The target is a transcription regulator PadR C-terminal domain-containing protein, possibly just one domain of it. The site lies mostly along helices rich in charged side chains, with a short loop alongside.

Target sequence: MLLRLRAAAVVGTDGLEADLRRHRELHARQLAEYREIERRDFPPGKDGPEDRLRHLVLRAGIDLETFWTQWLDHALSEFARLPDTARE

The binder is an antibody Fv, with its heavy and light chains each numbered sequentially.

Starting design: VH: EVQLQQSGAELVKPGASVKLSCTASGFEFTDYDIHWVKQRPEQGLEWIGRIRPGNGDTRYDPKFQGKATITADTSSNSAYLQVSSLTSEDTAVYYCARGIIFINNLNYWGQGTSVTVSS VL: DIQMTQTTSSLSASLGDRVTISCRASQDIRLNVNWYQQKPDGTVKLLIYYSYMLRSGVPSRFSGSGSGTDYSLTISNLEQEDVATYFCQQDFSYPLTFGGGTKLEIK

Backbone model:
Amino acid sequence: MLLRLRAAAVVGTDGLEADLRRHRELHARQLAEYREIERRDFPPGKDGPEDRLRHLVLRAGIDLETFWTQWLDHALSEFARLPDTARE
Amino acid sequence: EVQLQQSGAELVKPGASVKLSCTASGFEFTDYDIHWVKQRPEQGLEWIGRIRPGNGDTRYDPKFQGKATITADTSSNSAYLQVSSLTSEDTAVYYCARGIIFINNLNYWGQGTSVTVSS
Amino acid sequence: DIQMTQTTSSLSASLGDRVTISCRASQDIRLNVNWYQQKPDGTVKLLIYYSYMLRSGVPSRFSGSGSGTDYSLTISNLEQEDVATYFCQQDFSYPLTFGGGTKLEIK
Repeated sequence: MLLRLRAAAVVGTDGLEADLRRHRELHARQLAEYREIERRDFPPGKDGPEDRLRHLVLRAGIDLETFWTQWLDHALSEFARLPDTARE
Repeated sequence: EVQLQQSGAELVKPGASVKLSCTASGFEFTDYDIHWVKQRPEQGLEWIGRIRPGNGDTRYDPKFQGKATITADTSSNSAYLQVSSLTSEDTAVYYCARGIIFINNLNYWGQGTSVTVSS
Repeated sequence: DIQMTQTTSSLSASLGDRVTISCRASQDIRLNVNWYQQKPDGTVKLLIYYSYMLRSGVPSRFSGSGSGTDYSLTISNLEQEDVATYFCQQDFSYPLTFGGGTKLEIK
């Protein structure tokens, strides 16, 4: 994905927007699933040592998917600002 | 660029209905949810609900069930808010806003539409 | 419904100041809070999402923090363009709910 974005300035952007949208949707779905797991499996008050360690791992996933979802949305907004000739 | 262009101000009588529009540009309309938010004078923001234009799915705050109806038209990239049985409590600025599907932060907002309910 | 409370409805500060705006949720919302800026002309922009993540294009003098029920937005080095009303909003569960807003003015 990132390598293809760098190459787009040289070889064109064919199919790139569709790939960016697909990746954003995959990450957004994964983020929603992780947030549901957090709500279900780590309710307030469930904070024993083992629970805290498992929750920490889940939070790393949530942070990662939050970053990618928002970064890809930003990238799509930047793609929409390109001249039409750069997007063919 | 991402834009949400809302329809113009409305002056309406109590008991009537109003239908507000929100036209999207600069993004794939069916990739996002469109949310509606109410702001009464000197008050905070109230979430009314949202629509997922790609499949027509809607979700509402229970306070607005039966009062507000959200629709979308993918051929015109537009979402609509209809508010029925208008009273003075419906005098407000109404915003549309865009969220990524499954994500409920509202990352682009329209300019707002002022609705005044006056007898 | 999750209630979001901003107890400070208005703030006055000087250019260059550091200001902090507080927001409290009626329950633990696990960092699921967003911050919006509403300019006097009614323009609304997302500043911060997921408690601390800065939206692309938002100046780095804005930051967010907090956990559990207590969250805050901090503006360092206050500028004239920061005159606005600031809202917190939870996206932990439906219905989405907003704080009452904190109006920031330059004295």

Every structure and outcome here is a computed prediction, not a laboratory measurement. Each candidate is compared with the working design, the best so far. That begins as the starting design, which the model cannot place confidently on the target.

Q: What does mutating light phenylalanine 92 to tryptophan do to the strength of the complex?

A: It is predicted to strengthen it. The binder now settles into place, with this CDR-L3 residue lying against target Arg39 and hydrogen bonding to it through the backbone. The broader ring probably offers arginine a better surface to rest on. The mutation is kept.

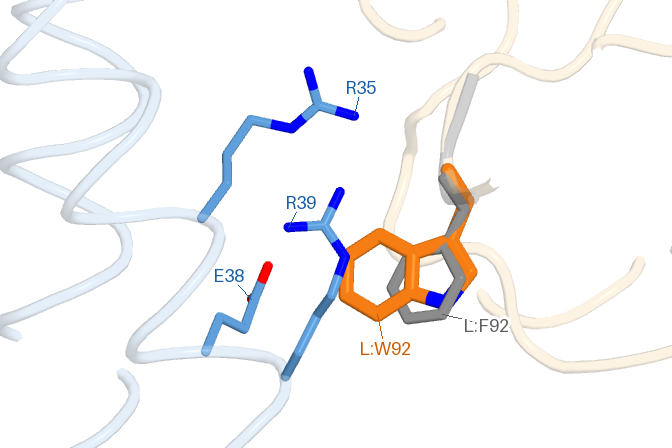
Light phenylalanine 92 to tryptophan near target Arg35, Glu38 and Arg39, with the old side chain gray, the new one orange and target residues blue. These views use one predicted model apiece and draw its polar contacts as dashes; a bond that most other predictions lack is treated as absent in the text.

Q: Should I expect heavy tyrosine 32 to asparagine to boost binding?

A: Yes, a boost is predicted. In CDR-H1, tyrosine presses against target Arg24 and Asp73 and hydrogen bonds to both, while asparagine keeps only the bond to Arg24. Neighboring heavy Asp31 trades its salt bridge with that arginine for a backbone hydrogen bond. The smaller side chain may let the loop seat better, though the contacts leave this uncertain. Asparagine stays.

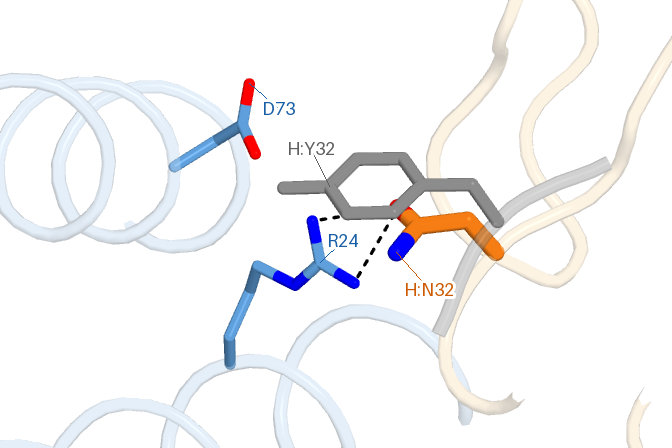
Heavy tyrosine 32 to asparagine beside target Arg24 and Asp73.

Q: What follows from combining heavy glycine 26 to glutamine, glutamate 28 to leucine and isoleucine 103 to valine with light aspartate 91 to glycine?

A: Decline, and the predicted drop is large. The binder no longer has a reliable placement. The mutations remove heavy Glu28's salt bridge with target Arg21 and shorten heavy Ile103, which rests on target Ala28 and Leu31. The other two positions only graze the target beforehand. No single mutation can be blamed, and all are discarded.

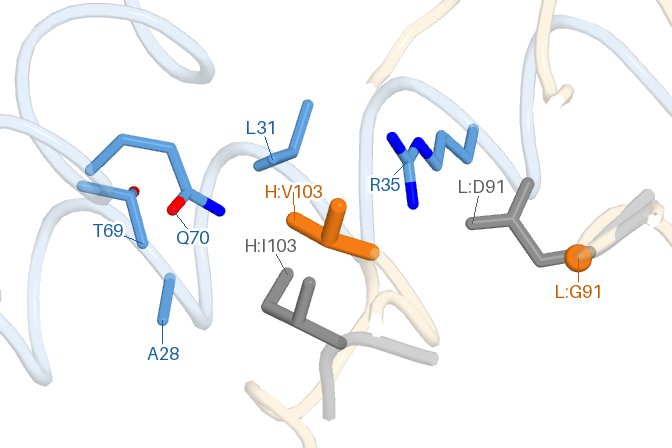
Heavy isoleucine 103 to valine and light aspartate 91 to glycine, overlaid on the earlier pose near target Ala28, Leu31 and Arg35.

Q: Does heavy aspartate 31 to glutamate cost us anything in binding?

A: No, predicted binding holds. Both acids form a salt bridge with target Arg21, bond to Arg24 through the backbone and sit near the like charge of Glu25. Glutamate adds some packing on Arg21 without evident benefit, so aspartate remains.

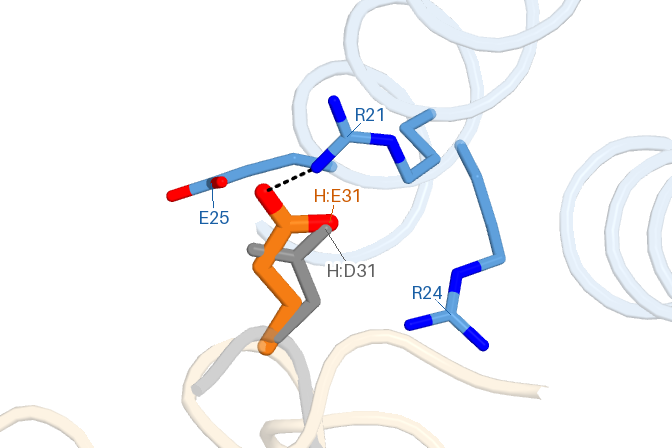
Heavy aspartate 31 to glutamate among target Arg21, Arg24 and Glu25.

Q: Is light leucine 31 to asparagine tolerated without loss of affinity?

A: Yes, modelled affinity is about the same. Leucine in CDR-L1 leans on target Arg59, whereas asparagine hardly reaches it, suggesting that this contact contributes little. The working design keeps leucine.

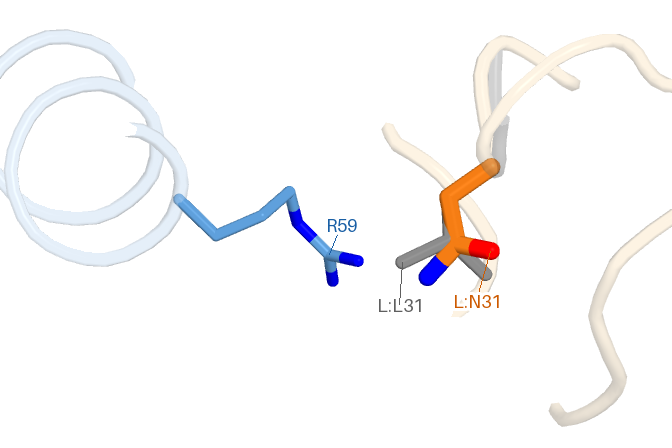
Light leucine 31 to asparagine next to target Arg59.

Q: What is the expected affinity change for light tyrosine 49 to leucine?

A: An increase is expected. This framework tyrosine sits against target Thr66 and Gln70, and leucine only brushes them. Less contact does not itself explain a gain, but removing the ring may ease crowding against the helix. Leucine joins the working design.

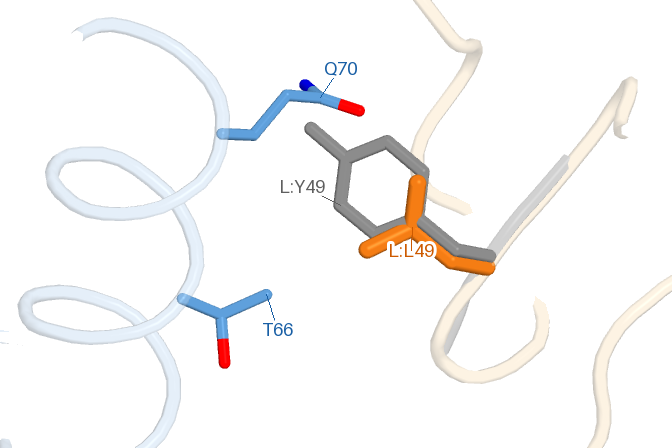
Light tyrosine 49 to leucine facing target Thr66 and Gln70.

Q: What does light leucine 54 to tryptophan do to the strength of the complex?

A: Nothing notable, in the prediction. Either side chain at this CDR-L2 position just skims target Gln70, so the added bulk finds no new surface. Leucine is retained.

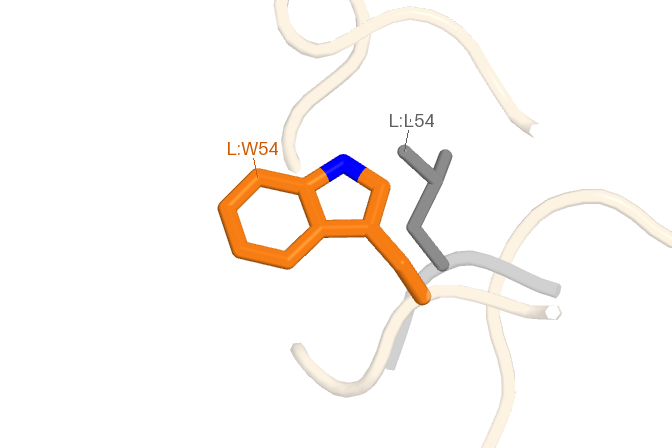
Light leucine 54 to tryptophan, with no target residue near enough to be drawn.

Q: Should I expect heavy tyrosine 108 to glycine to boost binding?

A: No, expect a decline. The CDR-H3 tyrosine makes only glancing contact with target Asp73 and Ser77, and glycine makes no lasting contact. However, hydrogen bonds from heavy Asn32 to target Arg24 and from heavy Asn107 to target Asp73 also disappear. The ring may support its neighbors in a way flexible glycine cannot. The candidate is dropped.

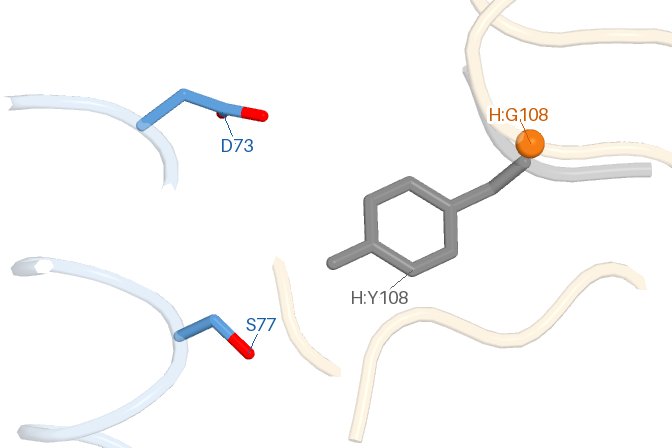
Heavy tyrosine 108 to glycine near target Asp73 and Ser77.

Q: How would you sum up the binding consequence of heavy isoleucine 100 to glycine?

A: A steep predicted decline. Isoleucine in CDR-H3 nestles against target Arg24, Thr69 and Asp73, and glycine gives all of that up. Heavy Glu28 and Asp31 also lose their hold on target Arg21. Isoleucine appears to anchor this region, and it stays.

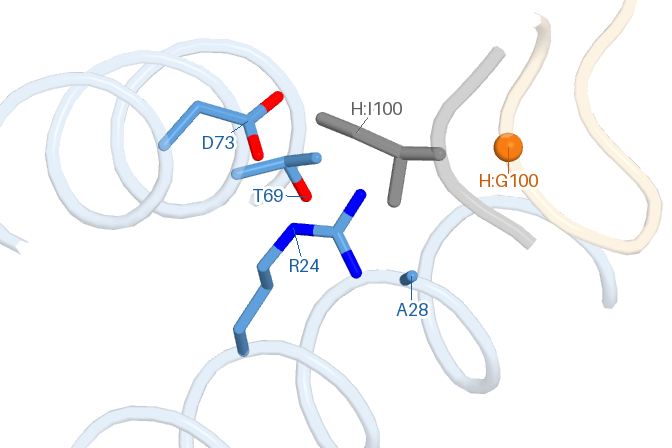
Heavy isoleucine 100 to glycine among target Arg24, Thr69 and Asp73.

Q: Does heavy isoleucine 100 to proline cost us anything in binding?

A: Yes, the model predicts a large loss. Proline scarcely meets target Arg24, and heavy Phe102 lifts off target Ala28. Like glycine, proline lacks isoleucine's reach and changes the backbone's preferred shape, and either could explain the result. It is not adopted.

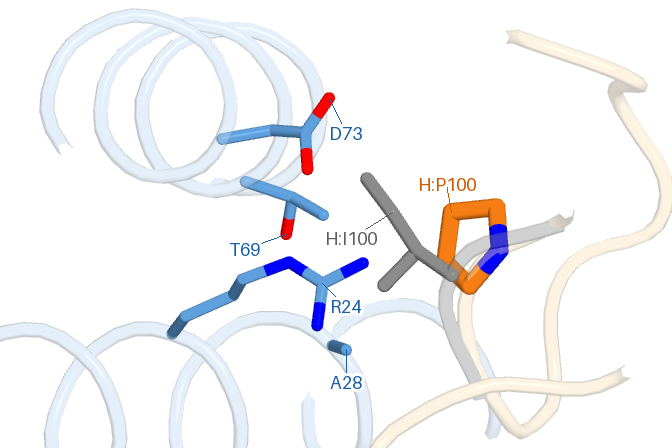
Heavy isoleucine 100 to proline among target Arg24, Ala28, Thr69 and Asp73.

Q: Is heavy tyrosine 108 to tryptophan tolerated without loss of affinity?

A: Yes, computed affinity is essentially unchanged. Tryptophan has no persistent contact with the target, yet the hydrogen bonds lost with glycine survive. This fits the idea that a bulky ring here supports the binder's own structure. Tyrosine remains.

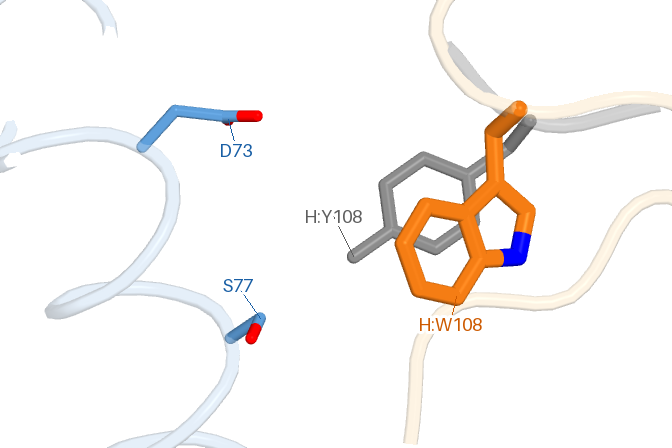
Heavy tyrosine 108 to tryptophan near target Asp73 and Ser77.

Q: What is the expected affinity change for light arginine 30 to tyrosine, valine 33 to leucine, tyrosine 52 to arginine and serine 56 to phenylalanine together?

A: A predicted increase. Light Phe56 spreads across target Gln70, Trp71 and His74, where serine reaches only His74, and light Met53 gains contact with Gln70. Light Tyr30 preserves arginine's packing on target Glu38 and His55 and its hydrogen bond to the Phe42 backbone, but loses the bond to Pro43 and the salt bridge with Asp47. Light Arg52 forfeits a hydrogen bond to target Asp63, while position 33 stays out of contact. The wider aromatic packing is a plausible cause, though no mutation is tested alone. All four are carried forward.

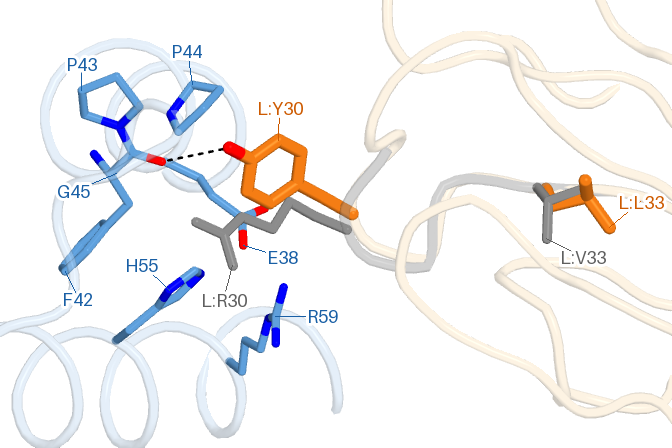
Light arginine 30 to tyrosine and valine 33 to leucine, with target Glu38, Phe42, Pro43 and His55.

Q: What do heavy glutamate 28 to threonine, asparagine 32 to tyrosine and isoleucine 100 to leucine, plus light phenylalanine 56 to serine, do to the strength of the complex?

A: They weaken it greatly in the model, leaving no trustworthy pose. The candidate undoes earlier changes at heavy 32 and light 56, reshapes the heavy 100 anchor and alters a contact with target Arg21. These effects cannot be separated, so leucine alone at heavy 100 remains untested. None is kept.

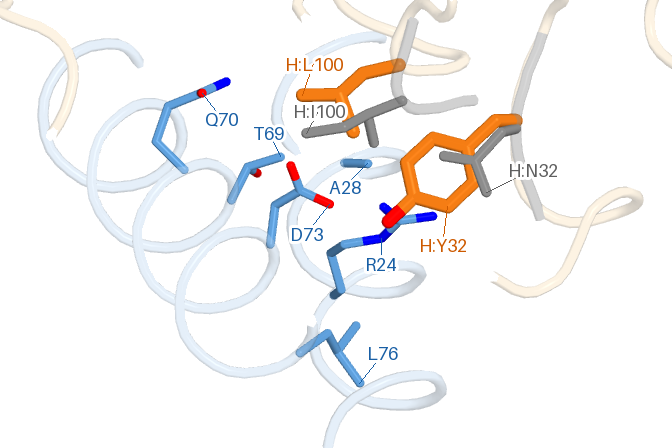
Heavy isoleucine 100 to leucine and asparagine 32 to tyrosine, overlaid on the earlier pose near target Arg24, Thr69 and Asp73.

Q: Should I expect a binding boost from heavy aspartate 31 to leucine with light tyrosine 50 to arginine, phenylalanine 56 to leucine and tryptophan 92 to glycine?

A: No, a decline is predicted. Heavy Leu31 cannot form the salt bridge with target Arg21, light Leu56 misses target Gln70, and light Gly92 abandons target Glu38 and Arg39. Light Arg50 gains a salt bridge with target Asp63 but approaches the like charge of Arg59. The losses seem to outweigh the gains, and the working design stands.

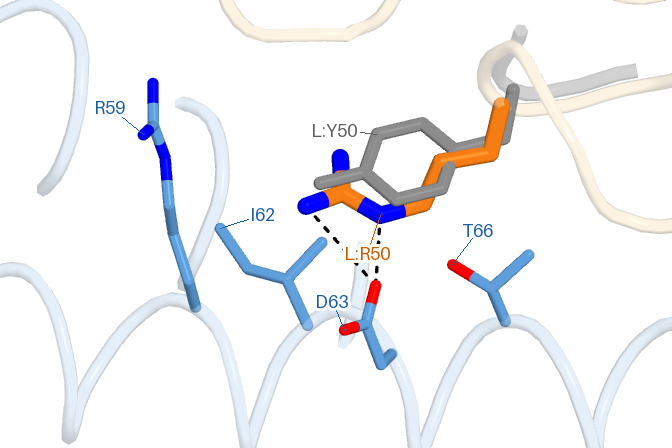
Light tyrosine 50 to arginine among target Arg59, Ile62, Asp63 and Thr66.

Q: What is the binding consequence of heavy glutamate 28 to asparagine?

A: None, as modelled. Both side chains rest on target Arg21, so a negative charge here appears dispensable in this design. Glutamate stays.

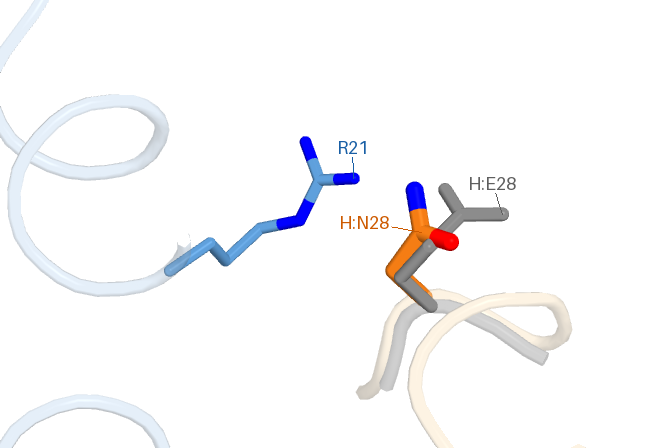
Heavy glutamate 28 to asparagine against target Arg21.

The best design overall combines heavy Asn32 with light Tyr30, Leu33, Leu49, Arg52, Phe56 and Trp92. It has a confidently modelled interface and is predicted to bind far better than the starting design.

Final design: VH: EVQLQQSGAELVKPGASVKLSCTASGFEFTDNDIHWVKQRPEQGLEWIGRIRPGNGDTRYDPKFQGKATITADTSSNSAYLQVSSLTSEDTAVYYCARGIIFINNLNYWGQGTSVTVSS VL: DIQMTQTTSSLSASLGDRVTISCRASQDIYLNLNWYQQKPDGTVKLLILYSRMLRFGVPSRFSGSGSGTDYSLTISNLEQEDVATYFCQQDWSYPLTFGGGTKLEIK

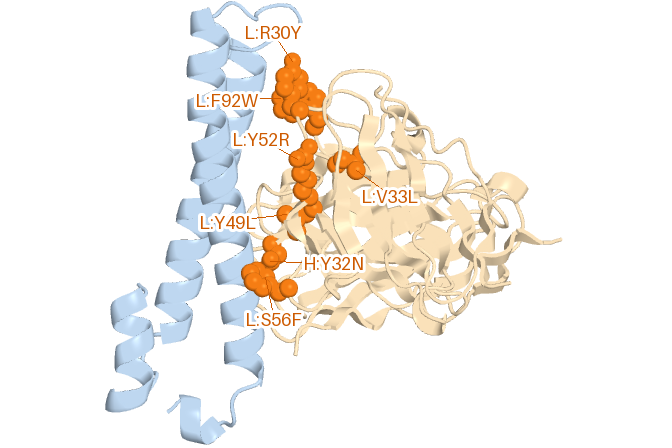
The whole final complex, with the target pale blue, the binder pale orange and side chains that differ from the start as orange spheres.

On the heavy chain, the predictions favor isoleucine at 100 against target Arg24, Thr69 and Asp73, with hydrophobic Phe102 and Ile103 covering the helix around target Ala28. Polar partners surround them: an acid at heavy 31 for target Arg21, a small asparagine at heavy 32 for Arg24, and heavy Arg98 and Asn107 for Asp73.

On the light chain, they favor tryptophan at 92 over target Arg39 and leucine rather than tyrosine at 49 beside Gln70. Aromatic rings at light 30, by target Glu38 and His55, and light 56, by Trp71 and His74, also fit, though the evidence comes from combined mutations.

The predictions argue against glycine or proline at heavy 100 and glycine at heavy 108. They show no reward for extra bulk at light 54 or heavy 108, where side chains hardly reach the target.